User: The target is a DUF2203 domain-containing protein from Myxococcota.

Target sequence: MASRYFTLEQAQALLPRVRKLMGQALQLHGHLRTAIARLGDAGHDIDWPLLRGEQELDEFDDEPAAQALAKARMIYLALREVVALIEGLGVEVKGVMEGLVDFRSWCDGEQEVVLCYKLGEPEIRFFHGLNDGFAGRRSVKGHEFTTERTSPTDTSQLEPMLTSE

Starting antibody Fv, numbered sequentially along each chain: VH: QVQLVQSGAEVKKPGASVKVSCKASGYFLPLYLINWVRQAPGQGLEWMGEIFLVRGSTYYDEKFQGRVTMTRDTSISTAYMELSRLRSDDTAVYYCARSDVLDDKMLYYWGQGTTVTVSS VL: DIQMTQSPSFLSASVGDRVTITCRASQSISNYLAWYQQKPEKAPKRLIYKASNLDFGVPSRFSGSGSGTEFTLTISSLQPEDFATYYCQQFYTRPYTFGQGTKLEIK

Predicted starting complex, target first:
């Protein structure tokens, strides 16, 4: 399915849902960190196939490890579900721990950008190019944000040589 | 935003060691692993191993057992890969890439690569 | 170790063509397979994860399918920017092995 694009107004309207889900994701991330640490203390460092349920413990008689793994698996699945709910809105989660999400848009009808939100900000106030990242954020003021590229080569309506130079 | 920034290019003689760094920006340390992948000139990608950043535990491909050491310094969000007893066929671009428990999506974030040249 | 075999190793095609690249695993990897695009002197860029999930910002002309031991990457209408080398990688169990690559060139 193609990526969803947002106007600024559409993205702002989603923020209450995004904030709630991101807060839940951040809480689950903290719980998962603790559960994985307990699994490590029980002799089993993180192994993604083990956490995903694709492999089982070699030593089933190790009850503390089995209990730690079961808890970690439950939290992992819950966290994946919350992130999937956020991404199901068409929003890209860039970092759960940072609280960073991006909304794809077209700036001034020509440039593909993302409207950038960090959990704790009162509203979406910044955007950046696809390669600029959080540090390259610019104010949304003075720009239009649309769901479609309007006219990628609309230079036919402007004379290319408007100046002598 | 997550960025992985690697140390600069290295030129080494056979028998020497090389240590490549990979610095992660932001606060992504607890549940992340740094994977190391290399690519010899004109060749494909070769997975070398991984390190779990919060615990420092490692897994190495058997091909590199005994020659590779992966470490990290959590205070500066940096992972290291050291390859010893270098041979001319260790000439490659060495990438770090991140995996995490949130993201069973494999390796999404990659460093820019570090060229290591081993020549006499 | 799980061996990943791509076919073809080399593919010549024209803009607008439908292209299919196959990846075979030496044992079942469920759906824990990713596809990457790599252009010269650049790090790989992930296109698809868990066999069929398209990453954000990847054009919809890319699709992945398969499970178990057989997987395909399809480009429905090849564009000039799609000429690159493509790799599969299994992420089922360590070591997380790559296929040997498929170089896609303009005819």
């Amino acid at each position: 399915m193609a990526s969803r694009y947002f106007t600024l107004e559409q993205a702002q309207a989603l923020l209450p849902r995004v904030r709630k889900l991101m807060g839940q994701a951040l809480q689950l991330h903290g719980h998962l960190r603790t559960a994985i640490a307990r699994l490590g203390d029980a002799g089993h460092d993180i192994d993604w196939p083990l956490l995903r349920g694709e492999q089982e413990l070699d030593e089933f008689d190790d009850e503390p490890a089995a209990q730690a793994l079961a808890k970690a698996r439950m939290i992992y699945l819950a966290l994946r579900e919350v992130v999937a709910l956020i991404e199901g809105l068409g929003v890209e989660v860039k970092g759960v721990m940072e609280g960073l999400v991006d909304f794809r848009s077209w700036c001034d009808g020509e440039q593909e950008v993302v409207l950038c939100y960090k959990l704790g900000e009162p509203e979406i106030r910044f955007f950046h190019g696809l390669n600029d990242g959080f540090a390259g954020r610019r104010s949304v003021k003075g720009h239009e944000f649309t769901t479609e590229r309007t006219s990628p080569t609309d230079t036919s309506q402007l004379e290319p040589m408007l100046t002598s130079e | 935003q997550v960025q992985l920034v690697q140390s600069g290019a290295e030129v080494k003689k056979p028998g020497a060691s090389v240590k490549v760094s990979c610095k992660a920006s932001g606060y992504f340390l607890p549940l992340y692993l740094i994977n190391w992948v290399r690519q010899a000139p004109g060749q494909g990608l070769e997975w070398m191993g991984e390190i779990f950043l919060v615990r420092g535990s490692t897994y190495y491909d058997e091909k590199f057992q005994g020659r590779v050491t992966m470490t990290r310094d959590t205070s500066i969000s940096t992972a290291y890969m050291e390859l010893s007893r270098l041979r001319s066929d260790d000439t490659a671009v060495y990438y770090c890439a991140r995996s995490d428990v949130l993201d069973d999506k494999m390796l999404y974030y990659w460093g820019q690569g570090t060229t290591v040249t081993v020549s006499s | 170790d799980i061996q990943m075999t791509q076919s073809p190793s080399f593919l010549s095609a024209s803009v607008g063509d439908r292209v299919t690249i196959t990846c075979r695993a030496s044992q079942s990897i469920s759906n824990y397979l990713a596809w990457y695009q790599q252009k010269p002197e650049k790090a790989p860029k992930r296109l698809i994860y868990k066999a069929s999930n398209l990453d954000f910002g990847v054009p919809s002309r890319f699709s992945g399918s398969g499970s178990g031991t057989e997987f395909t990457l399809t480009i429905s209408s090849l564009q000039p920017e799609d000429f690159a080398t493509y790799y599969c990688q299994q992420f089922y169990t360590r070591p997380y092995t790559f296929g040997q690559g498929t170089k896609l060139e303009i005819k």

Expert: All structures and outcomes here come from predictions of the interface, not from measurements.

User: What happens on mutating heavy tyrosine 27 to phenylalanine?

Expert: Predicted affinity falls. Heavy Tyr27, in CDR-H1, only grazes the target's Met97 and Glu98, yet without its hydroxyl the complex cannot be modelled with confidence. Such faint contacts do not explain the loss. The starting design remains the running best.

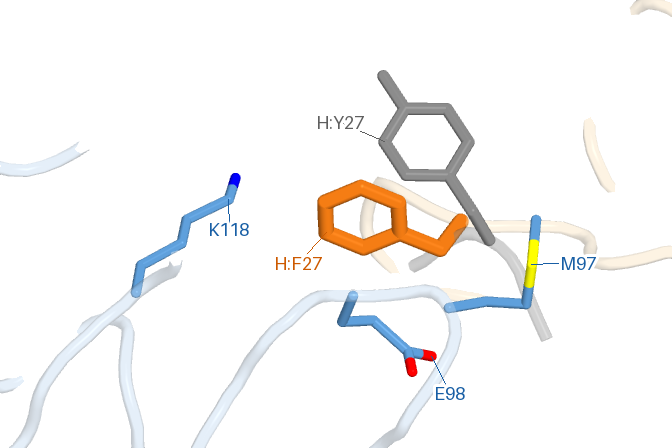
Heavy tyrosine 27 to phenylalanine, with the old side chain in gray, the new one in orange and target Met97, Glu98 and Lys118 in blue. These views use one predicted model apiece and draw its polar contacts as dashes; some don't hold up in repeat predictions, and the text doesn't count them.

User: How about heavy aspartate 100 to glutamate?

Expert: This is predicted to be strongly deleterious and is dropped. Heavy Asp100, in CDR-H3, just brushes target Trp48, and the variant has no reliable placement. Glutamate keeps the charge but adds a methylene, so the loop may need the shorter side chain to hold its shape.

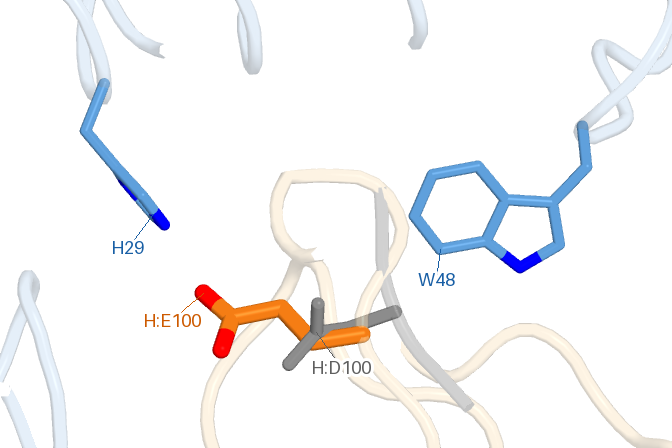
Heavy aspartate 100 to glutamate, with target His29 and Trp48.

User: And light arginine 94 to threonine?

Expert: The variant is expected to be a far weaker binder, so arginine stays. Light Arg94, in CDR-L3, lies against target Asp47 and forms a salt bridge with it. Short, neutral threonine cannot supply that charge pairing, which may be why no dependable binding arrangement emerges.

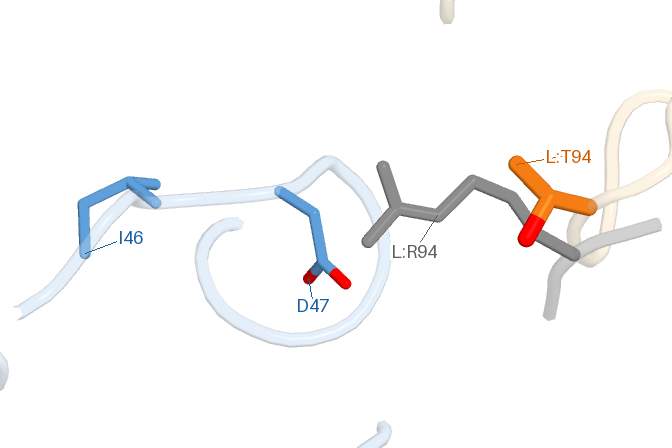
Light arginine 94 to threonine, with target Ile46 and Asp47.

User: What does heavy tyrosine 109 to proline do?

Expert: It is computed to be highly unfavorable and is not kept. Heavy Tyr109, at the end of CDR-H3, hydrogen-bonds to the backbone of target Lys94, whereas the proline variant's position on the target is uncertain. Proline has no hydrogen-bond donor and restricts the backbone, so it could both remove that bond and distort the loop.

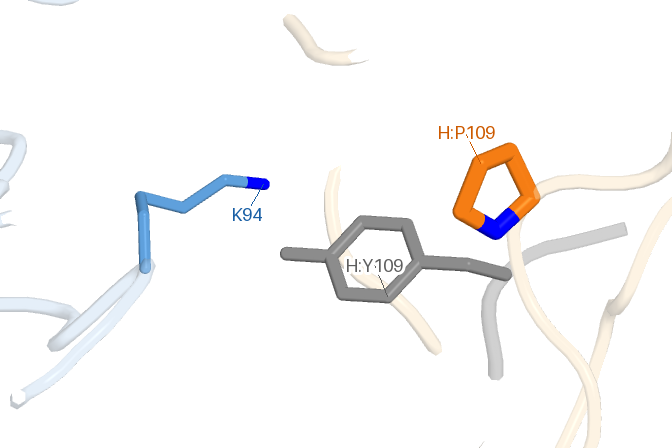
Heavy tyrosine 109 to proline, with target Lys94.

User: What about light lysine 50 to arginine?

Expert: Predicted affinity rises, and this becomes the running best. Light Lys50, in CDR-L2, sits near target Arg80, positive beside positive, and so does its replacement. Arginine's more spread-out charge might be easier to accommodate there, but the contacts themselves show no reason for the gain.

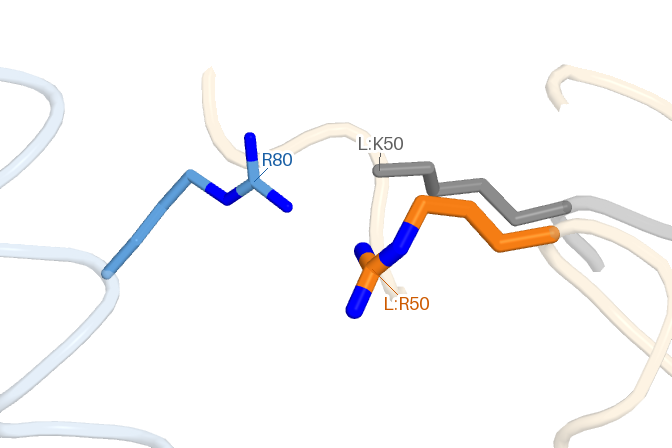
Light lysine 50 to arginine, with target Arg80.

User: The next step pairs heavy phenylalanine 28 to threonine with heavy valine 101 to leucine. How does it fare?

Expert: The pair is predicted to be beneficial, and both mutations join the running best. Heavy position 28, in CDR-H1, makes no lasting contact with either side chain. In CDR-H3, heavy Val101 rests on target Ile46 and Trp48, while the longer leucine instead meets the helical residues His29, Leu32, Arg33 and Ile36.

CDR-H1 adjusts too. Heavy Tyr27 picks up target Lys118 and Phe134, and heavy Tyr32 reaches target His29, but heavy Pro30 leaves target Arg33, and heavy Leu31 leaves target His29 and Leu32. Neither mutation can be credited alone.

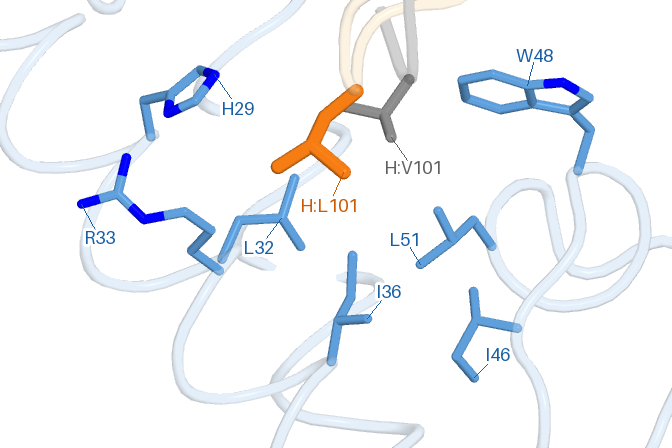
Heavy valine 101 to leucine, with target His29, Leu32, Arg33, Ile36, Ile46, Trp48 and Leu51.

User: What about heavy arginine 98 to leucine together with light phenylalanine 91 to aspartate?

Expert: Predicted affinity falls sharply, and neither is retained. Heavy Arg98, in CDR-H3, forms a salt bridge with target Glu98, and light Phe91, in CDR-L3, skims target Arg52. The double variant cannot be placed reliably. Losing the bridge could be responsible, as could putting a charge where an aromatic ring sits.

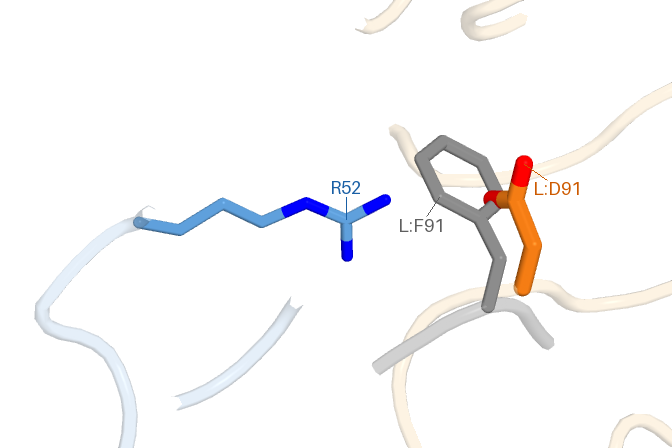
Light phenylalanine 91 to aspartate, with target Arg52.

User: And heavy proline 30 to glycine with heavy leucine 101 to valine?

Expert: This design is expected to be a stronger binder and takes over as the running best. In CDR-H1, heavy Pro30 leans on target Met97, whereas glycine only brushes that residue and target His29. The restored heavy Val101 trades the helix for target Ile46, and heavy Leu31 settles against target His29, Leu32 and Arg33. Heavy Tyr27 loses target Lys118 and Phe134, and heavy Leu29 loses target Glu98.

Leucines at heavy 31 and 101 may compete for one patch, and flexible glycine may help CDR-H1 fit it. Since both steps involving position 101 carry a second mutation, they do not rank valine against leucine.

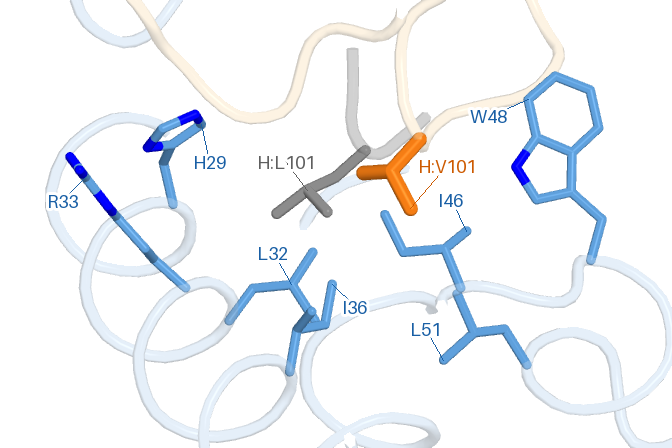
Heavy leucine 101 to valine, with target His29, Leu32, Arg33, Ile36, Ile46, Trp48 and Leu51.

User: How does heavy valine 54 to phenylalanine fare?

Expert: It is computed to be favorable and is carried forward. Heavy Val54, in CDR-H2, touches target Arg33. Phenylalanine keeps that contact and extends to Ala37, a helical turn away, while heavy Ser57 gains packing against target Asp45. The broad ring probably covers more of the helix, including the nonpolar stem of the arginine.

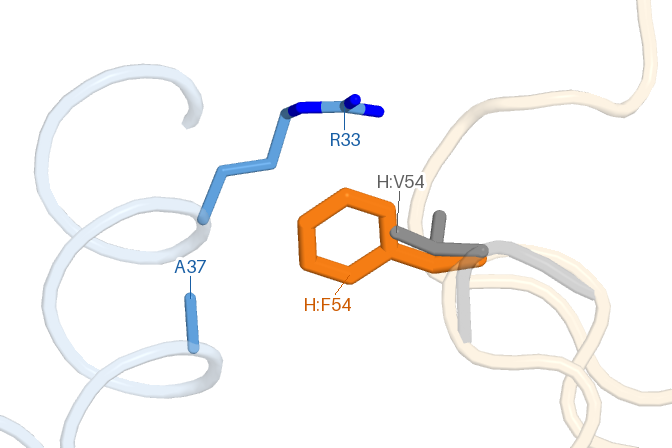
Heavy valine 54 to phenylalanine, with target Arg33 and Ala37.

User: What follows from heavy phenylalanine 52 to histidine plus heavy methionine 106 to leucine?

Expert: Together they are predicted to be severely deleterious, so the running best stands. Heavy Phe52, in CDR-H2, covers target Ile36 and Ile46, and heavy Met106, in CDR-H3, lies against target Trp48. The variant adopts a different binding arrangement, with heavy His52 hydrogen-bonded to target Glu87 and heavy Leu106 lacking a stable partner. Weakened hydrophobic anchoring is a plausible cause, though each mutation's share is unknown.

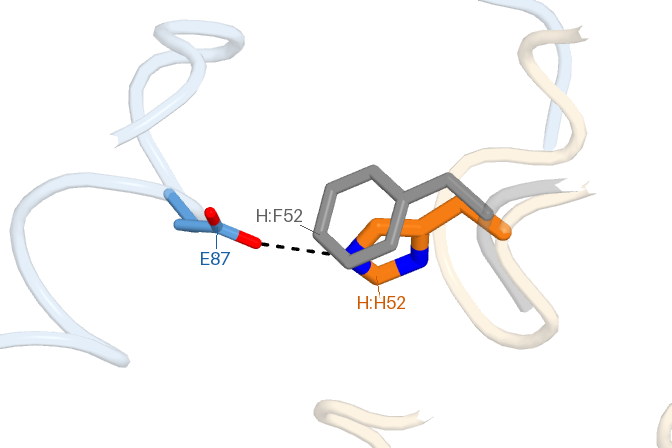
Heavy phenylalanine 52 to histidine, with target Glu87 and the old binder overlaid on the new pose.

User: What about heavy serine 99 to tryptophan?

Expert: Predicted affinity falls steeply, and serine stays. Both side chains contact target Trp48 from CDR-H3, but their surroundings differ. Target Arg80 loses its packing with heavy Leu102 and switches its salt bridge from heavy Asp103 to Asp104. Target Lys94 loses heavy Val2 and gains a hydrogen bond with heavy Tyr109, while heavy Phe54 adds target Ile36. The bulky indole seems to push the loop into a poorer fit.

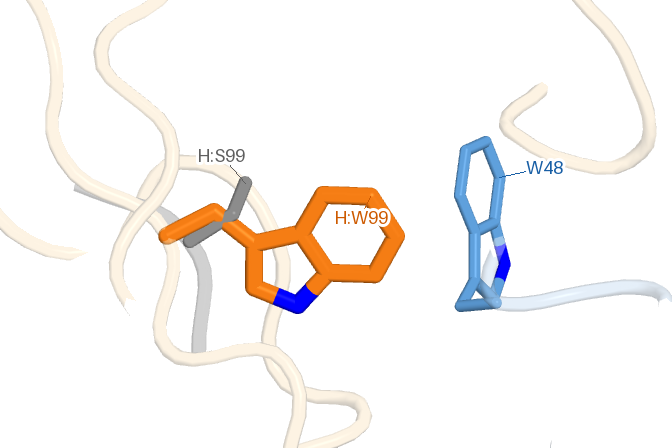
Heavy serine 99 to tryptophan, with target Trp48.

User: And heavy phenylalanine 54 to arginine?

Expert: That is expected to give a much weaker binder and is set aside. The ring's packing against target Arg33 and Ala37 gives way to a positive charge beside Arg33, which suggests repulsion. Farther off, heavy Asp103 loses its salt bridge to target Arg80, and heavy Val2 and Arg98 let go of target Lys94, although heavy Tyr109 gains a hydrogen bond to it.

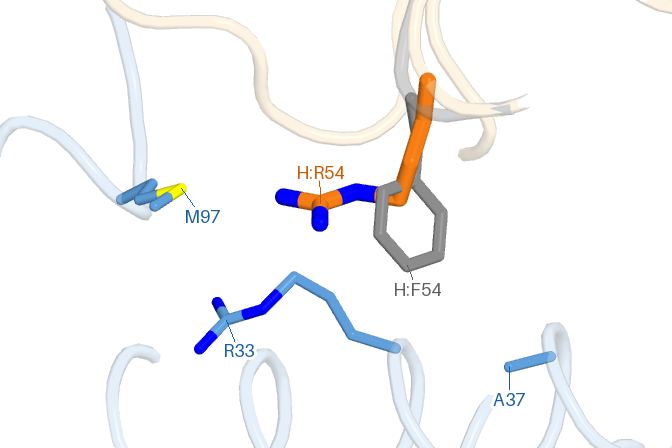
Heavy phenylalanine 54 to arginine, with target Arg33, Ala37 and Met97.

User: How about heavy phenylalanine 54 to threonine with light phenylalanine 91 to tryptophan?

Expert: This step is computed to be unfavorable, leaving the running best unchanged. Heavy Thr54 holds neither Arg33 nor Ala37 of the target. Light Phe91 makes a backbone hydrogen bond to target Arg52, which tryptophan hardly contacts. Light Arg94 gains a hydrogen bond to the backbone of target Ile46, apparently too little to compensate. Either mutation, or both, could account for the decline.

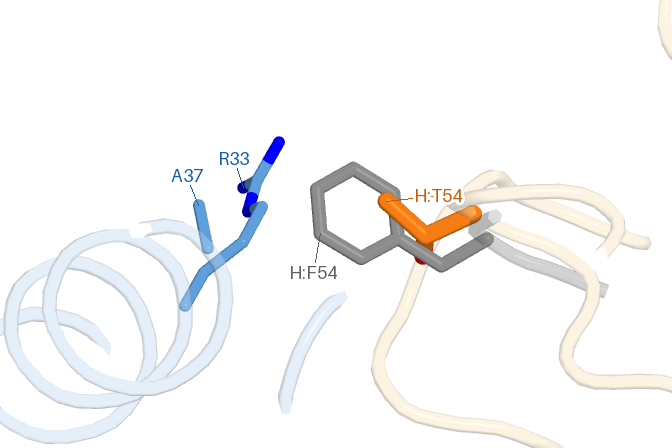
Heavy phenylalanine 54 to threonine, with target Arg33 and Ala37.

User: What does heavy serine 99 to methionine do?

Expert: It is predicted to be deleterious and is not adopted. Methionine keeps serine's contact with target Trp48, and heavy Phe54 gains target Ile36. However, heavy Val101 comes away from target Ile46, and the bridge from heavy Asp103 to target Arg80 breaks again. Space here appears limited, with flexible methionine less disruptive than tryptophan.

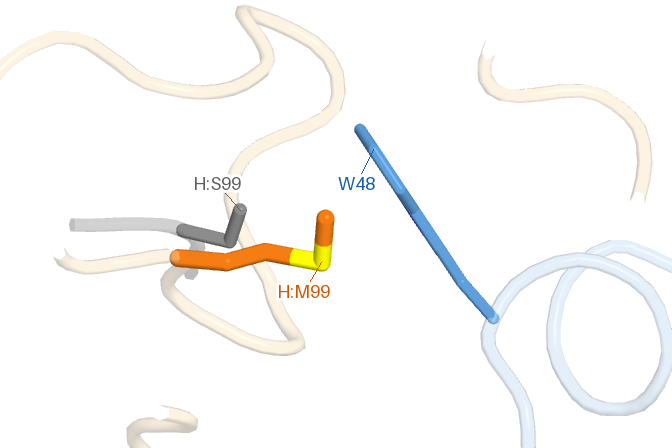
Heavy serine 99 to methionine, with target Trp48.

User: And light phenylalanine 56 to serine?

Expert: Predicted affinity falls by a wide margin, so phenylalanine remains. Light Phe56, in CDR-L2, spreads over target Glu87, Gly90, Val91 and Glu92. With serine, the antibody shifts and this position meets target Arg104 instead. Heavy Val2 and Arg98 lose target Lys94, and heavy Leu102 loses target Arg80, which gains a salt bridge with heavy Asp104. The ring probably anchors this side of the interface in a way that a small polar group cannot.

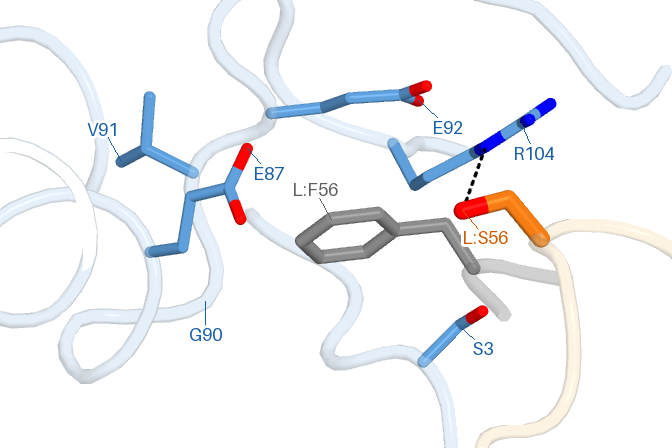
Light phenylalanine 56 to serine, with target Ser3, Glu87, Gly90, Val91, Glu92 and Arg104.

User: Which design ranks highest overall?

Expert: It is the one combining heavy phenylalanine 28 to threonine, heavy proline 30 to glycine, heavy valine 54 to phenylalanine and light lysine 50 to arginine. It is expected to be a far stronger binder than the start, and its interface is predicted with confidence.

Its sequence: VH: QVQLVQSGAEVKKPGASVKVSCKASGYTLGLYLINWVRQAPGQGLEWMGEIFLFRGSTYYDEKFQGRVTMTRDTSISTAYMELSRLRSDDTAVYYCARSDVLDDKMLYYWGQGTTVTVSS VL: DIQMTQSPSFLSASVGDRVTITCRASQSISNYLAWYQQKPEKAPKRLIYRASNLDFGVPSRFSGSGSGTEFTLTISSLQPEDFATYYCQQFYTRPYTFGQGTKLEIK

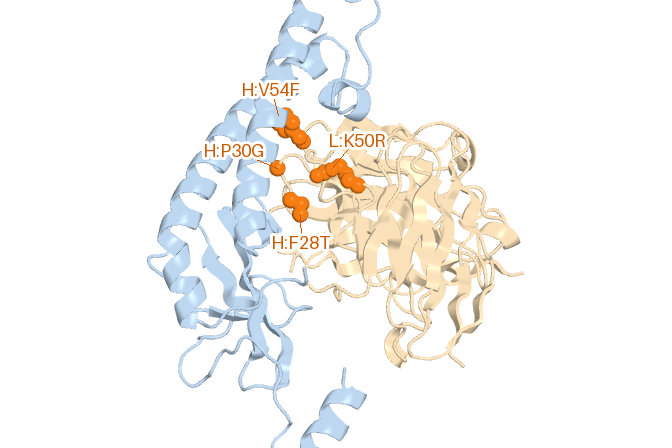
The whole final complex, with the target in pale blue, the binder in pale orange and side chains that differ from the start as orange spheres.

User: What does this target want from a binder?

Expert: The predictions favor hydrophobic coverage of the target's helix from His29 to Ala37, supplied by heavy Leu31, Phe52 and Phe54, and another aromatic anchor, light Phe56, across target Glu87 and Gly90 to Glu92. Around target Trp48 they favor a small residue at heavy 99 and aspartate over glutamate at heavy 100, with heavy Val101 and Met106 close by.

Polar pairings complete the modelled interface. Heavy Arg55 meets target Asp41 and Asp45, heavy Asp103 meets target Arg52 and Arg80, and heavy Lys105 meets target Glu87. Tyrosine is preferred at heavy 27 and 109, and arginine at light 50 and 94, though contacts only partly explain this. Heavy Thr28 and Gly30 are supported only in combination.

The predictions disfavor bulk at heavy 99, positive charge at heavy 54, proline at heavy 109, and small polar replacements for light Phe56 or Arg94.